# Reading an antibody interface with a bacterial BolA protein

The target, a bacterial BolA family transcriptional regulator: MNYVHKIDKLLRECFEPIFLEVIDESELHRGHTGFKEGTQTHFKILISAKIFEKMPRVARERAIHKALGSSIMQDIHALSIKFQ

The starting antibody Fv: VH: DVQLQESGPSLVKPSQTLSLTCSVTGDSIINFQWSWIRKFPGNRLEYMGFVSVSGSTHYNPSLKSRISITRDTSKNQYYLDLNSVTTEDTATYYCANHQLEYWGQGTLVTVSA VL: DIVLTQSPATLSVTPGNSVSLSCRASQSVSDELHWYQQKSHESPRLLIKYASSLESGIPSRFSGSGSGTDFTLSINSVETEDFGMYFCQQSESRPRTFGGGTKLEIK

The predicted pose of the binder on its target:
Amino acid sequence: MNYVHKIDKLLRECFEPIFLEVIDESELHRGHTGFKEGTQTHFKILISAKIFEKMPRVARERAIHKALGSSIMQDIHALSIKFQ
Amino acid sequence: DVQLQESGPSLVKPSQTLSLTCSVTGDSIINFQWSWIRKFPGNRLEYMGFVSVSGSTHYNPSLKSRISITRDTSKNQYYLDLNSVTTEDTATYYCANHQLEYWGQGTLVTVSA
Amino acid sequence: DIVLTQSPATLSVTPGNSVSLSCRASQSVSDELHWYQQKSHESPRLLIKYASSLESGIPSRFSGSGSGTDFTLSINSVETEDFGMYFCQQSESRPRTFGGGTKLEIK
């Protein structure tokens, strides 16, 4: 239900970010494929962490997906990640 | 897919260090957080701790400074060291990912004189 | 530590009947309550995440409900493969903790 909180908590546990903001962008995608009224379907992550300096972008995204786990990844429709 | 296998001694003497290895196949451990869990006789489960992607560790306070979780990314392995064991540390030990979705088969460690 | 109290400790059921297993937390865990099955000589198997989210590959006869402190795992029309131990686990507060388990056995 509170996916912003779940995502924020997991990313802080796993990466110890210098900066982290999790944004529910579900309303911005009204009328697009995968939008469902009244649900949390589209999220944006703004993140910077020291460990990411050692990782190529594809590895960073894989690590984030694995940190969230299959349950969250199956329940959300879209995840956008911006590295700071 | 991702598979985990615990290994190490099945018998450890009191006051010694219990050392276990979790070997991971199917993905690189740098992409995951790894946890250790144990199951005591009588079916009580205890979450022991995990190591994060950054290498930071997070331990159950009940284990205080006795526990150490480390990793070797070149071998794709995680490790558990539990110091100063007593017979109360007799348990089946599991490794699992942070979200506890994938578990190893478990290894029984008996602490006995 | 958050204590999770599971009841009953043992539940005897005839295959085909439905059952409910209880997990009560000593303080609110929101929806951060998960359910596992463990059969003899096997590792725990995740059934339900976040109180009510059924894991992929788990039969739809399993369902979870509750929030805060009171949670229920329901099994509609129990099958012979369902017998074993069931554990709840919370991830709201560190350390993560498990309930004491409910043994589901054939009547």

The site was mostly helical, taking in target residues Lys6 to Phe15 and Arg62 to Asp75, with Met1, Glu16 and Gly69 in loops. The heavy chain began against Cys14, Glu16, Arg62 and Ser70, and the light chain against Lys6, Lys9 and Ile72.

None of these antibodies was made or assayed, so all structures and binding effects are predictions. Antibody residues are labelled heavy or light and numbered sequentially along each chain; unlabelled residues are the target's. Each round mutated the working design, the best so far, and was compared with it.

## Round 1: light Y50L

Light Y50L came out far behind in the prediction. Light Tyr50, in CDR-L2, had packed against Lys6 and Ile72. With leucine the complex could not be modelled reliably, so a need for the broad ring was only an inference.

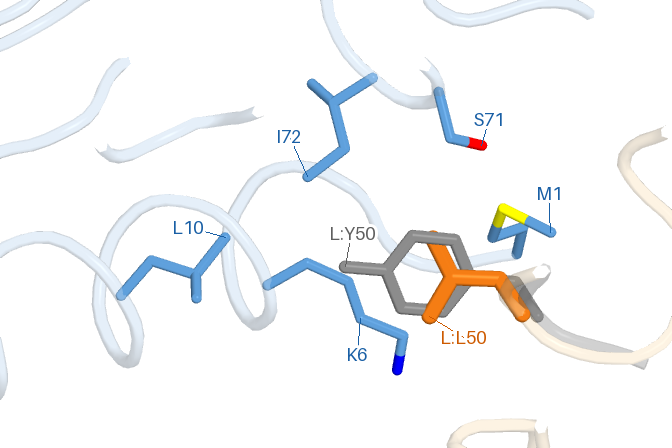
Light Y50L near target Lys6 and Ile72, with the old side chain gray, the new one orange and target residues blue. Each close-up shows one of several predicted models, with close polar atoms joined by dashes; the description keeps to bonds found in a majority of the models.

## Round 2: light D31F/R94G

Light D31F/R94G fell behind in the prediction. Light Asp31 traded its salt bridge with Lys6 for phenylalanine packing on Met1, and glycine gave up light Arg94's bridge to Glu13. New bridges, from light Glu32 to Lys9 and light Arg96 to Glu13, apparently did not compensate.

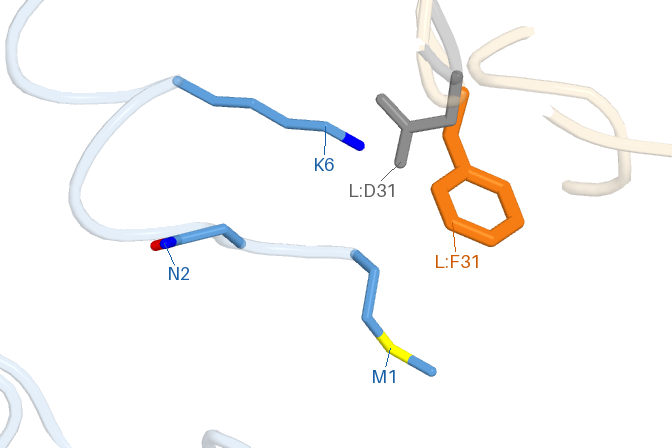
Light D31F beside target Met1 and Lys6.

## Round 3: heavy S54V, light S53N

With heavy S54V and light S53N, the prediction came out ahead. In CDR-H2, heavy Ser54 had hydrogen-bonded to Glu16; valine instead packed against Phe15, Glu16 and Ile51, a partly greasy patch. Light Ser53 had only grazed the target, whereas the longer asparagine hydrogen-bonded to Tyr3 and Ser71. Either could have helped, and both entered the working design.

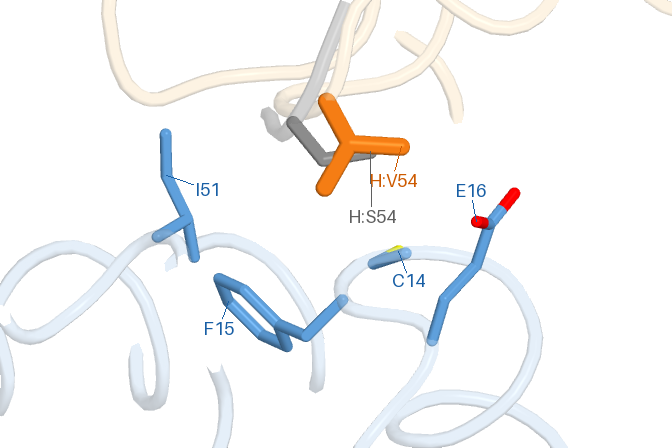
Heavy S54V among target Phe15, Glu16 and Ile51.

## Round 4: heavy E101I, light N53L

Heavy E101I with light N53L landed far behind in the prediction. Heavy Glu101, in CDR-H3, had hydrogen-bonded to Ser70's backbone and side chain, while isoleucine found no lasting contact. Light Leu53 rested on Met1 without the bonds to Tyr3 and Ser71. Stripping polar groups from both places probably hurt, and heavy Asp27 also lost its bridge to Arg62.

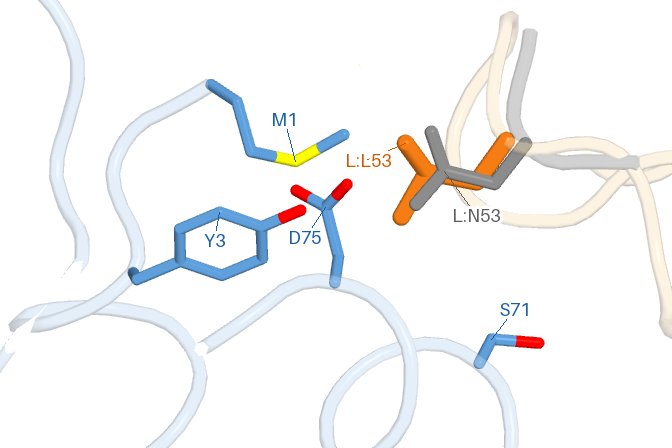
Light N53L near target Met1, Tyr3 and Ser71.

## Round 5: light Y50P/N53H

The prediction put light Y50P/N53H far behind. Light Tyr50 had by now spanned Met1, Lys6, Ser71 and Ile72; proline reached only Met1. Light His53 bonded to Asp75 in place of Tyr3 and Ser71. The missing ring was a plausible cause, though the mutations were not separated.

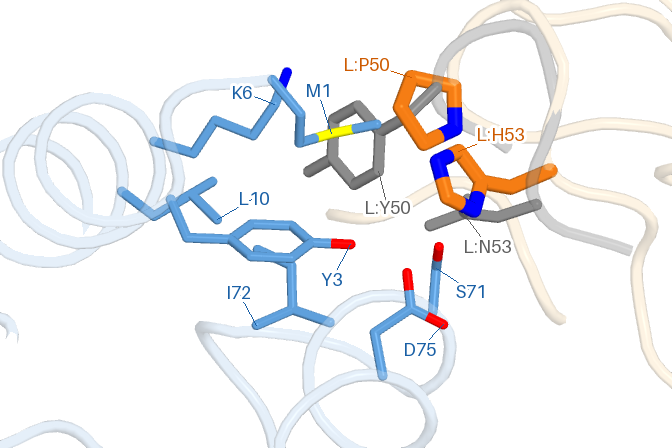
Light Y50P/N53H with target Met1, Lys6, Ser71, Ile72 and Asp75.

## Round 6: heavy V53W, light R94H

Heavy V53W plus light R94H finished behind in the prediction. Heavy Val53 had packed on Phe15, and tryptophan added Ile51, Ala63 and a backbone bond to Cys14. But heavy Phe32 slipped off Arg62 and Ala63, perhaps displaced by that bulk. Light His94, shorter than arginine and mostly neutral, lost the Glu13 bridge.

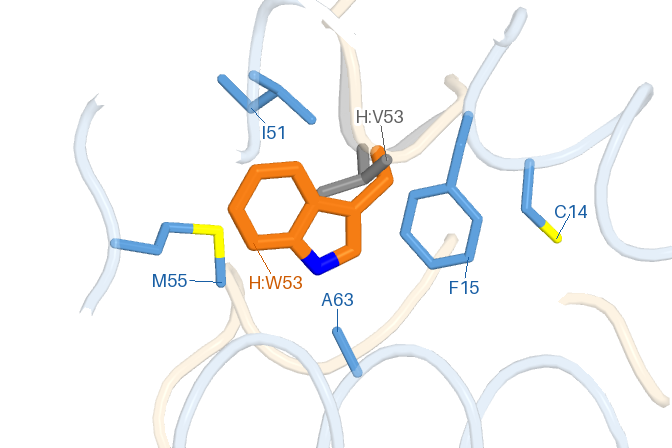
Heavy V53W near target Cys14, Phe15, Ile51 and Ala63.

## Round 7: heavy H98F

Heavy H98F moved ahead in the prediction. The CDR-H3 histidine had hydrogen-bonded to Glu13, whereas phenylalanine packed across Leu10, Glu13 and Cys14. Covering this partly nonpolar helix face seemed worth more than the bond. The mutation was carried forward.

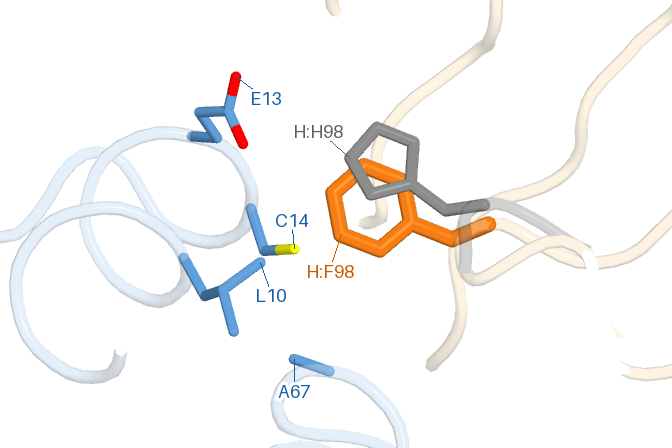
Heavy H98F against target Leu10, Glu13 and Cys14.

## Round 8: heavy F32Y, light S56L

Heavy F32Y with light S56L came out about level in the prediction. In CDR-H1, tyrosine kept heavy Phe32's packing on Ala63 and Lys66 but lost Arg62. Light residue 56 only brushed Gln74, before and after. With so little changed, the working design stood.

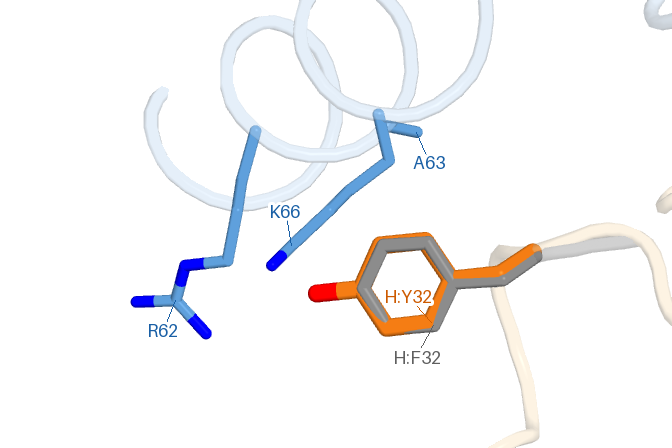
Heavy F32Y beside target Arg62, Ala63 and Lys66.

## Round 9: heavy D27H/V54S

Heavy D27H/V54S trailed in the prediction. Heavy Asp27's salt bridge to Arg62 became a hydrogen bond from histidine. Heavy Ser54 regained its Glu16 bond but surrendered valine's packing on Phe15 and Ile51. This agreed with round 3 in suggesting a nonpolar preference there, although the lost charge could also explain it.

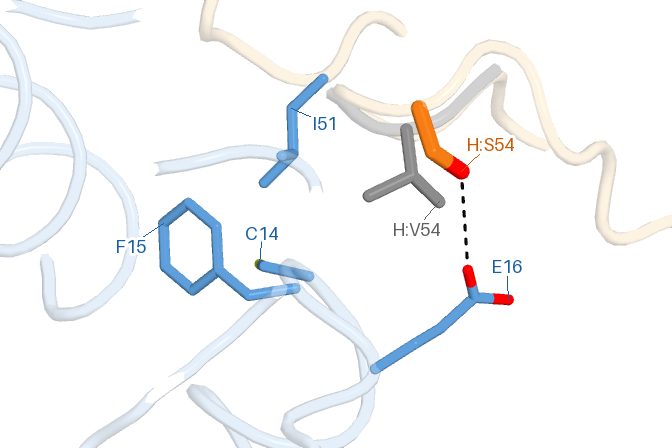
Heavy V54S near target Phe15, Glu16 and Ile51.

## Round 10: heavy F32W/Y102V

For heavy F32W/Y102V, the prediction dropped far behind. Heavy Phe32 had lain against Arg62, Ala63 and Lys66, and heavy Tyr102 had skimmed Lys66. Neither replacement held a contact. Tryptophan may have been too large, or heavy Tyr102 may have supported its loop.

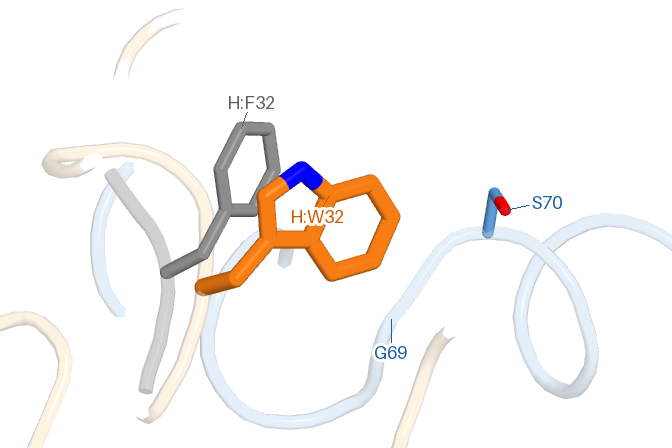
Heavy F32W with target Gly69 and Ser70, the old binder laid onto the new pose.

## Round 11: heavy F32Y/S52N

Heavy F32Y/S52N came out ahead in the prediction. Heavy Ser52 had scarcely met the target; asparagine, whose amide both donates and accepts, bonded to Glu13's backbone and to Glu16 while packing on Cys14. Neighbouring heavy Val53 gained a backbone bond to Cys14, though heavy Phe98 left Leu10 and Cys14. Heavy Tyr32 retained only Lys66.

Round 8 hinted that asparagine was the larger contributor, but it was never tried alone. Both mutations joined the working design.

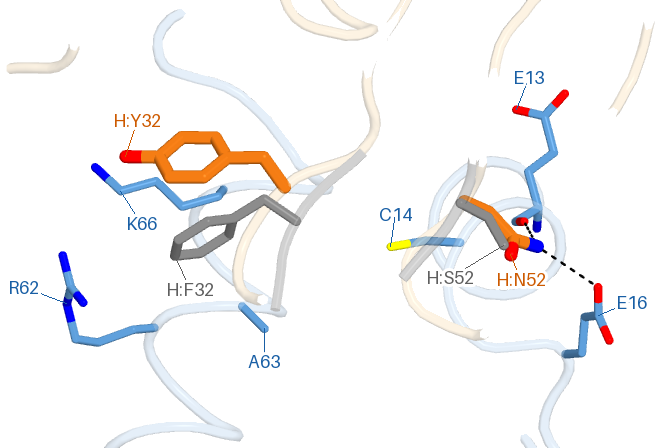
Heavy F32Y/S52N with target Glu13, Cys14, Glu16 and Lys66.

## Round 12: light D31E/Y50L

Light D31E/Y50L ended far behind in the prediction. Light Glu31 kept aspartate's charge yet lost the Lys6 bridge. Light Leu50 touched Met1, Lys6 and Ser71 but missed Ile72. Heavy Gln99 and heavy Glu101 also lost their bonds to the backbones of Leu68 and Ser70, suggesting a disturbance across both chains.

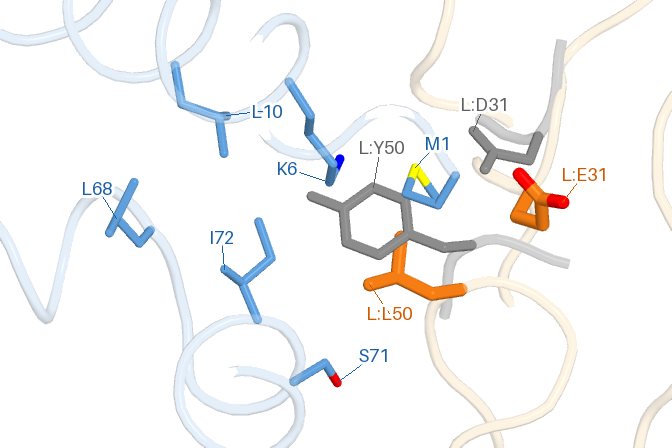
Light D31E/Y50L near target Met1, Lys6, Ser71 and Ile72.

## Round 13: heavy V53L

The prediction placed heavy V53L behind. Leucine preserved valine's backbone bond to Cys14 and its contact with Phe15, but no longer packed on Cys14. Together with the tryptophan result, this suggested that a compact side chain fitted best.

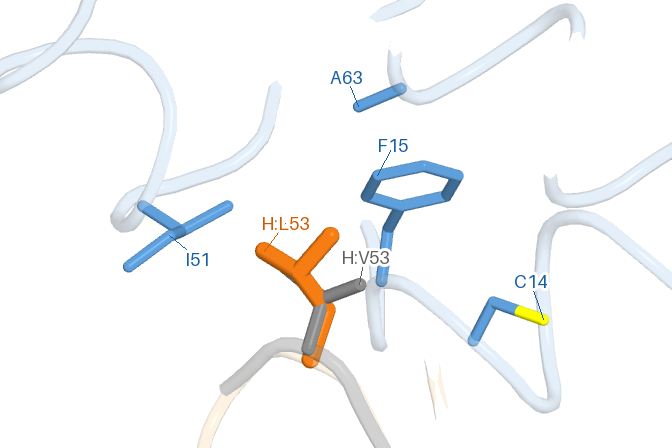
Heavy V53L beside target Cys14 and Phe15.

## Round 14: heavy S56E, light N53F

Heavy S56E with light N53F came out far behind in the prediction. Heavy Ser56 had hydrogen-bonded to Glu16, so glutamate brought like charges together, probably repelling it. Light Phe53 packed on Met1, Ser71 and Asp75 but could not make asparagine's bonds to the latter two. Either could have been costly.

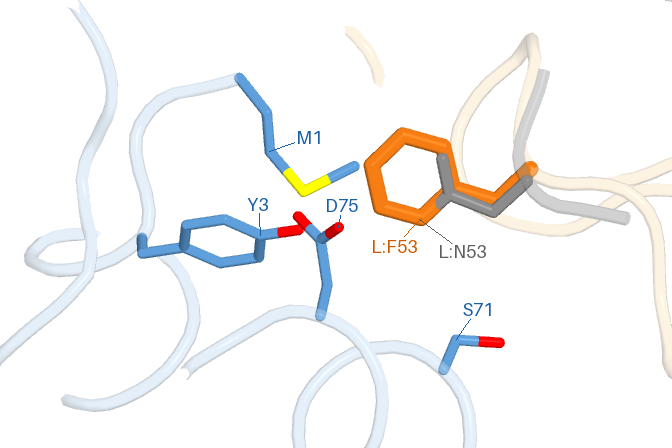
Light N53F near target Met1, Ser71 and Asp75.

## Round 15: light Y50S

Light Y50S left the design far behind in the prediction. Where tyrosine had covered Met1, Lys6, Ser71 and Ile72, serine merely grazed Lys6. Heavy Gln99 lost its Leu68 bond, and light Glu55 its Ser70 bond. A hydroxyl was evidently no substitute for the ring's reach.

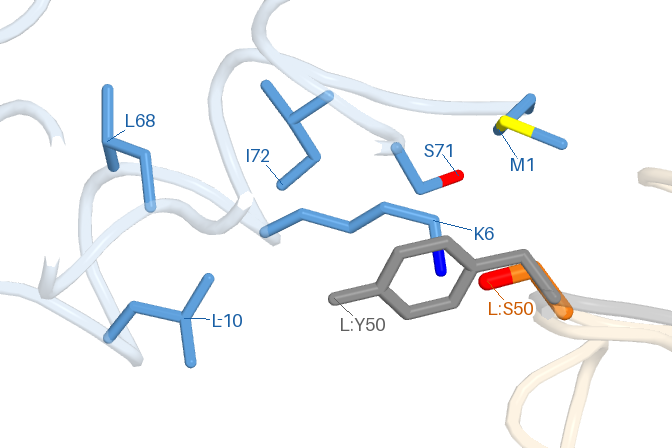
Light Y50S with target Met1, Lys6, Ser71 and Ile72.

## Round 16: light E32D/E92I

Light E32D/E92I ran roughly even in the prediction and was not kept. Light Asp32 maintained glutamate's bridge to Lys6 and added Lys9. Light residue 92 bonded to Lys9 through its backbone, which isoleucine preserved. Small packing losses in CDR-H2 may have offset any gain.

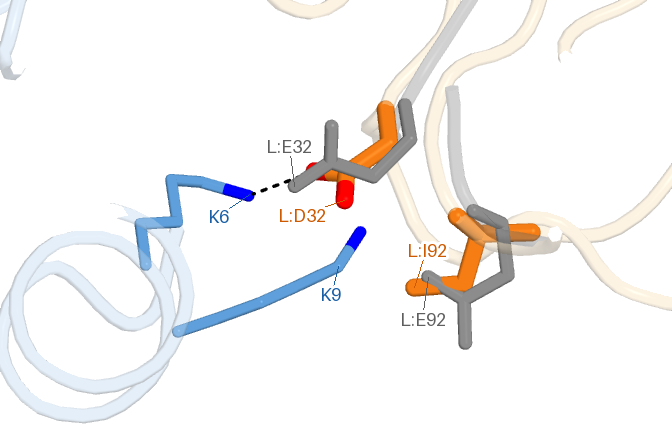
Light E32D/E92I beside target Lys6 and Lys9.

## The final design

The best design, from round 11, carried heavy F32Y/S52N/S54V/H98F and light S53N. It came out far ahead of the start in the prediction, with a confidently modelled interface.

Its sequence: VH: DVQLQESGPSLVKPSQTLSLTCSVTGDSIINYQWSWIRKFPGNRLEYMGFVNVVGSTHYNPSLKSRISITRDTSKNQYYLDLNSVTTEDTATYYCANFQLEYWGQGTLVTVSA VL: DIVLTQSPATLSVTPGNSVSLSCRASQSVSDELHWYQQKSHESPRLLIKYASNLESGIPSRFSGSGSGTDFTLSINSVETEDFGMYFCQQSESRPRTFGGGTKLEIK

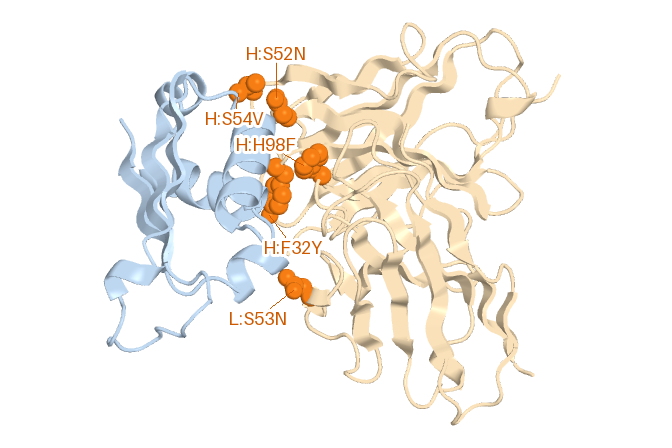
The final complex, with the target pale blue, the binder pale orange and side chains that differ from the start as orange spheres.

## What this target wants

The predictions most clearly favored light Tyr50, spread over Met1, Lys6, Ser71 and Ile72. Every design with leucine, proline or serine there fell far behind.

Around Cys14 to Glu16, they favored heavy Asn52 and heavy Ser56 for hydrogen bonds, with compact valines at heavy 53 and 54 for packing. Phenylalanine beat histidine at heavy 98, although its early contacts did not all persist. Heavy 32 accommodated phenylalanine or tyrosine against Lys66.

Mostly on the evidence of paired mutations, they also favored complementary charges: heavy Asp27 for Arg62, light Asp31 and an acid at light 32 for Lys6, and light Arg94 for Glu13. Polar partners suited Ser70 and Ser71, namely heavy Glu101 and light Asn53.

The predictions argued against shrinking light Tyr50 or enlarging heavy Val53 and, more tentatively, against tryptophan at heavy 32, an acid beside Glu16, or greasy replacements for those polar partners.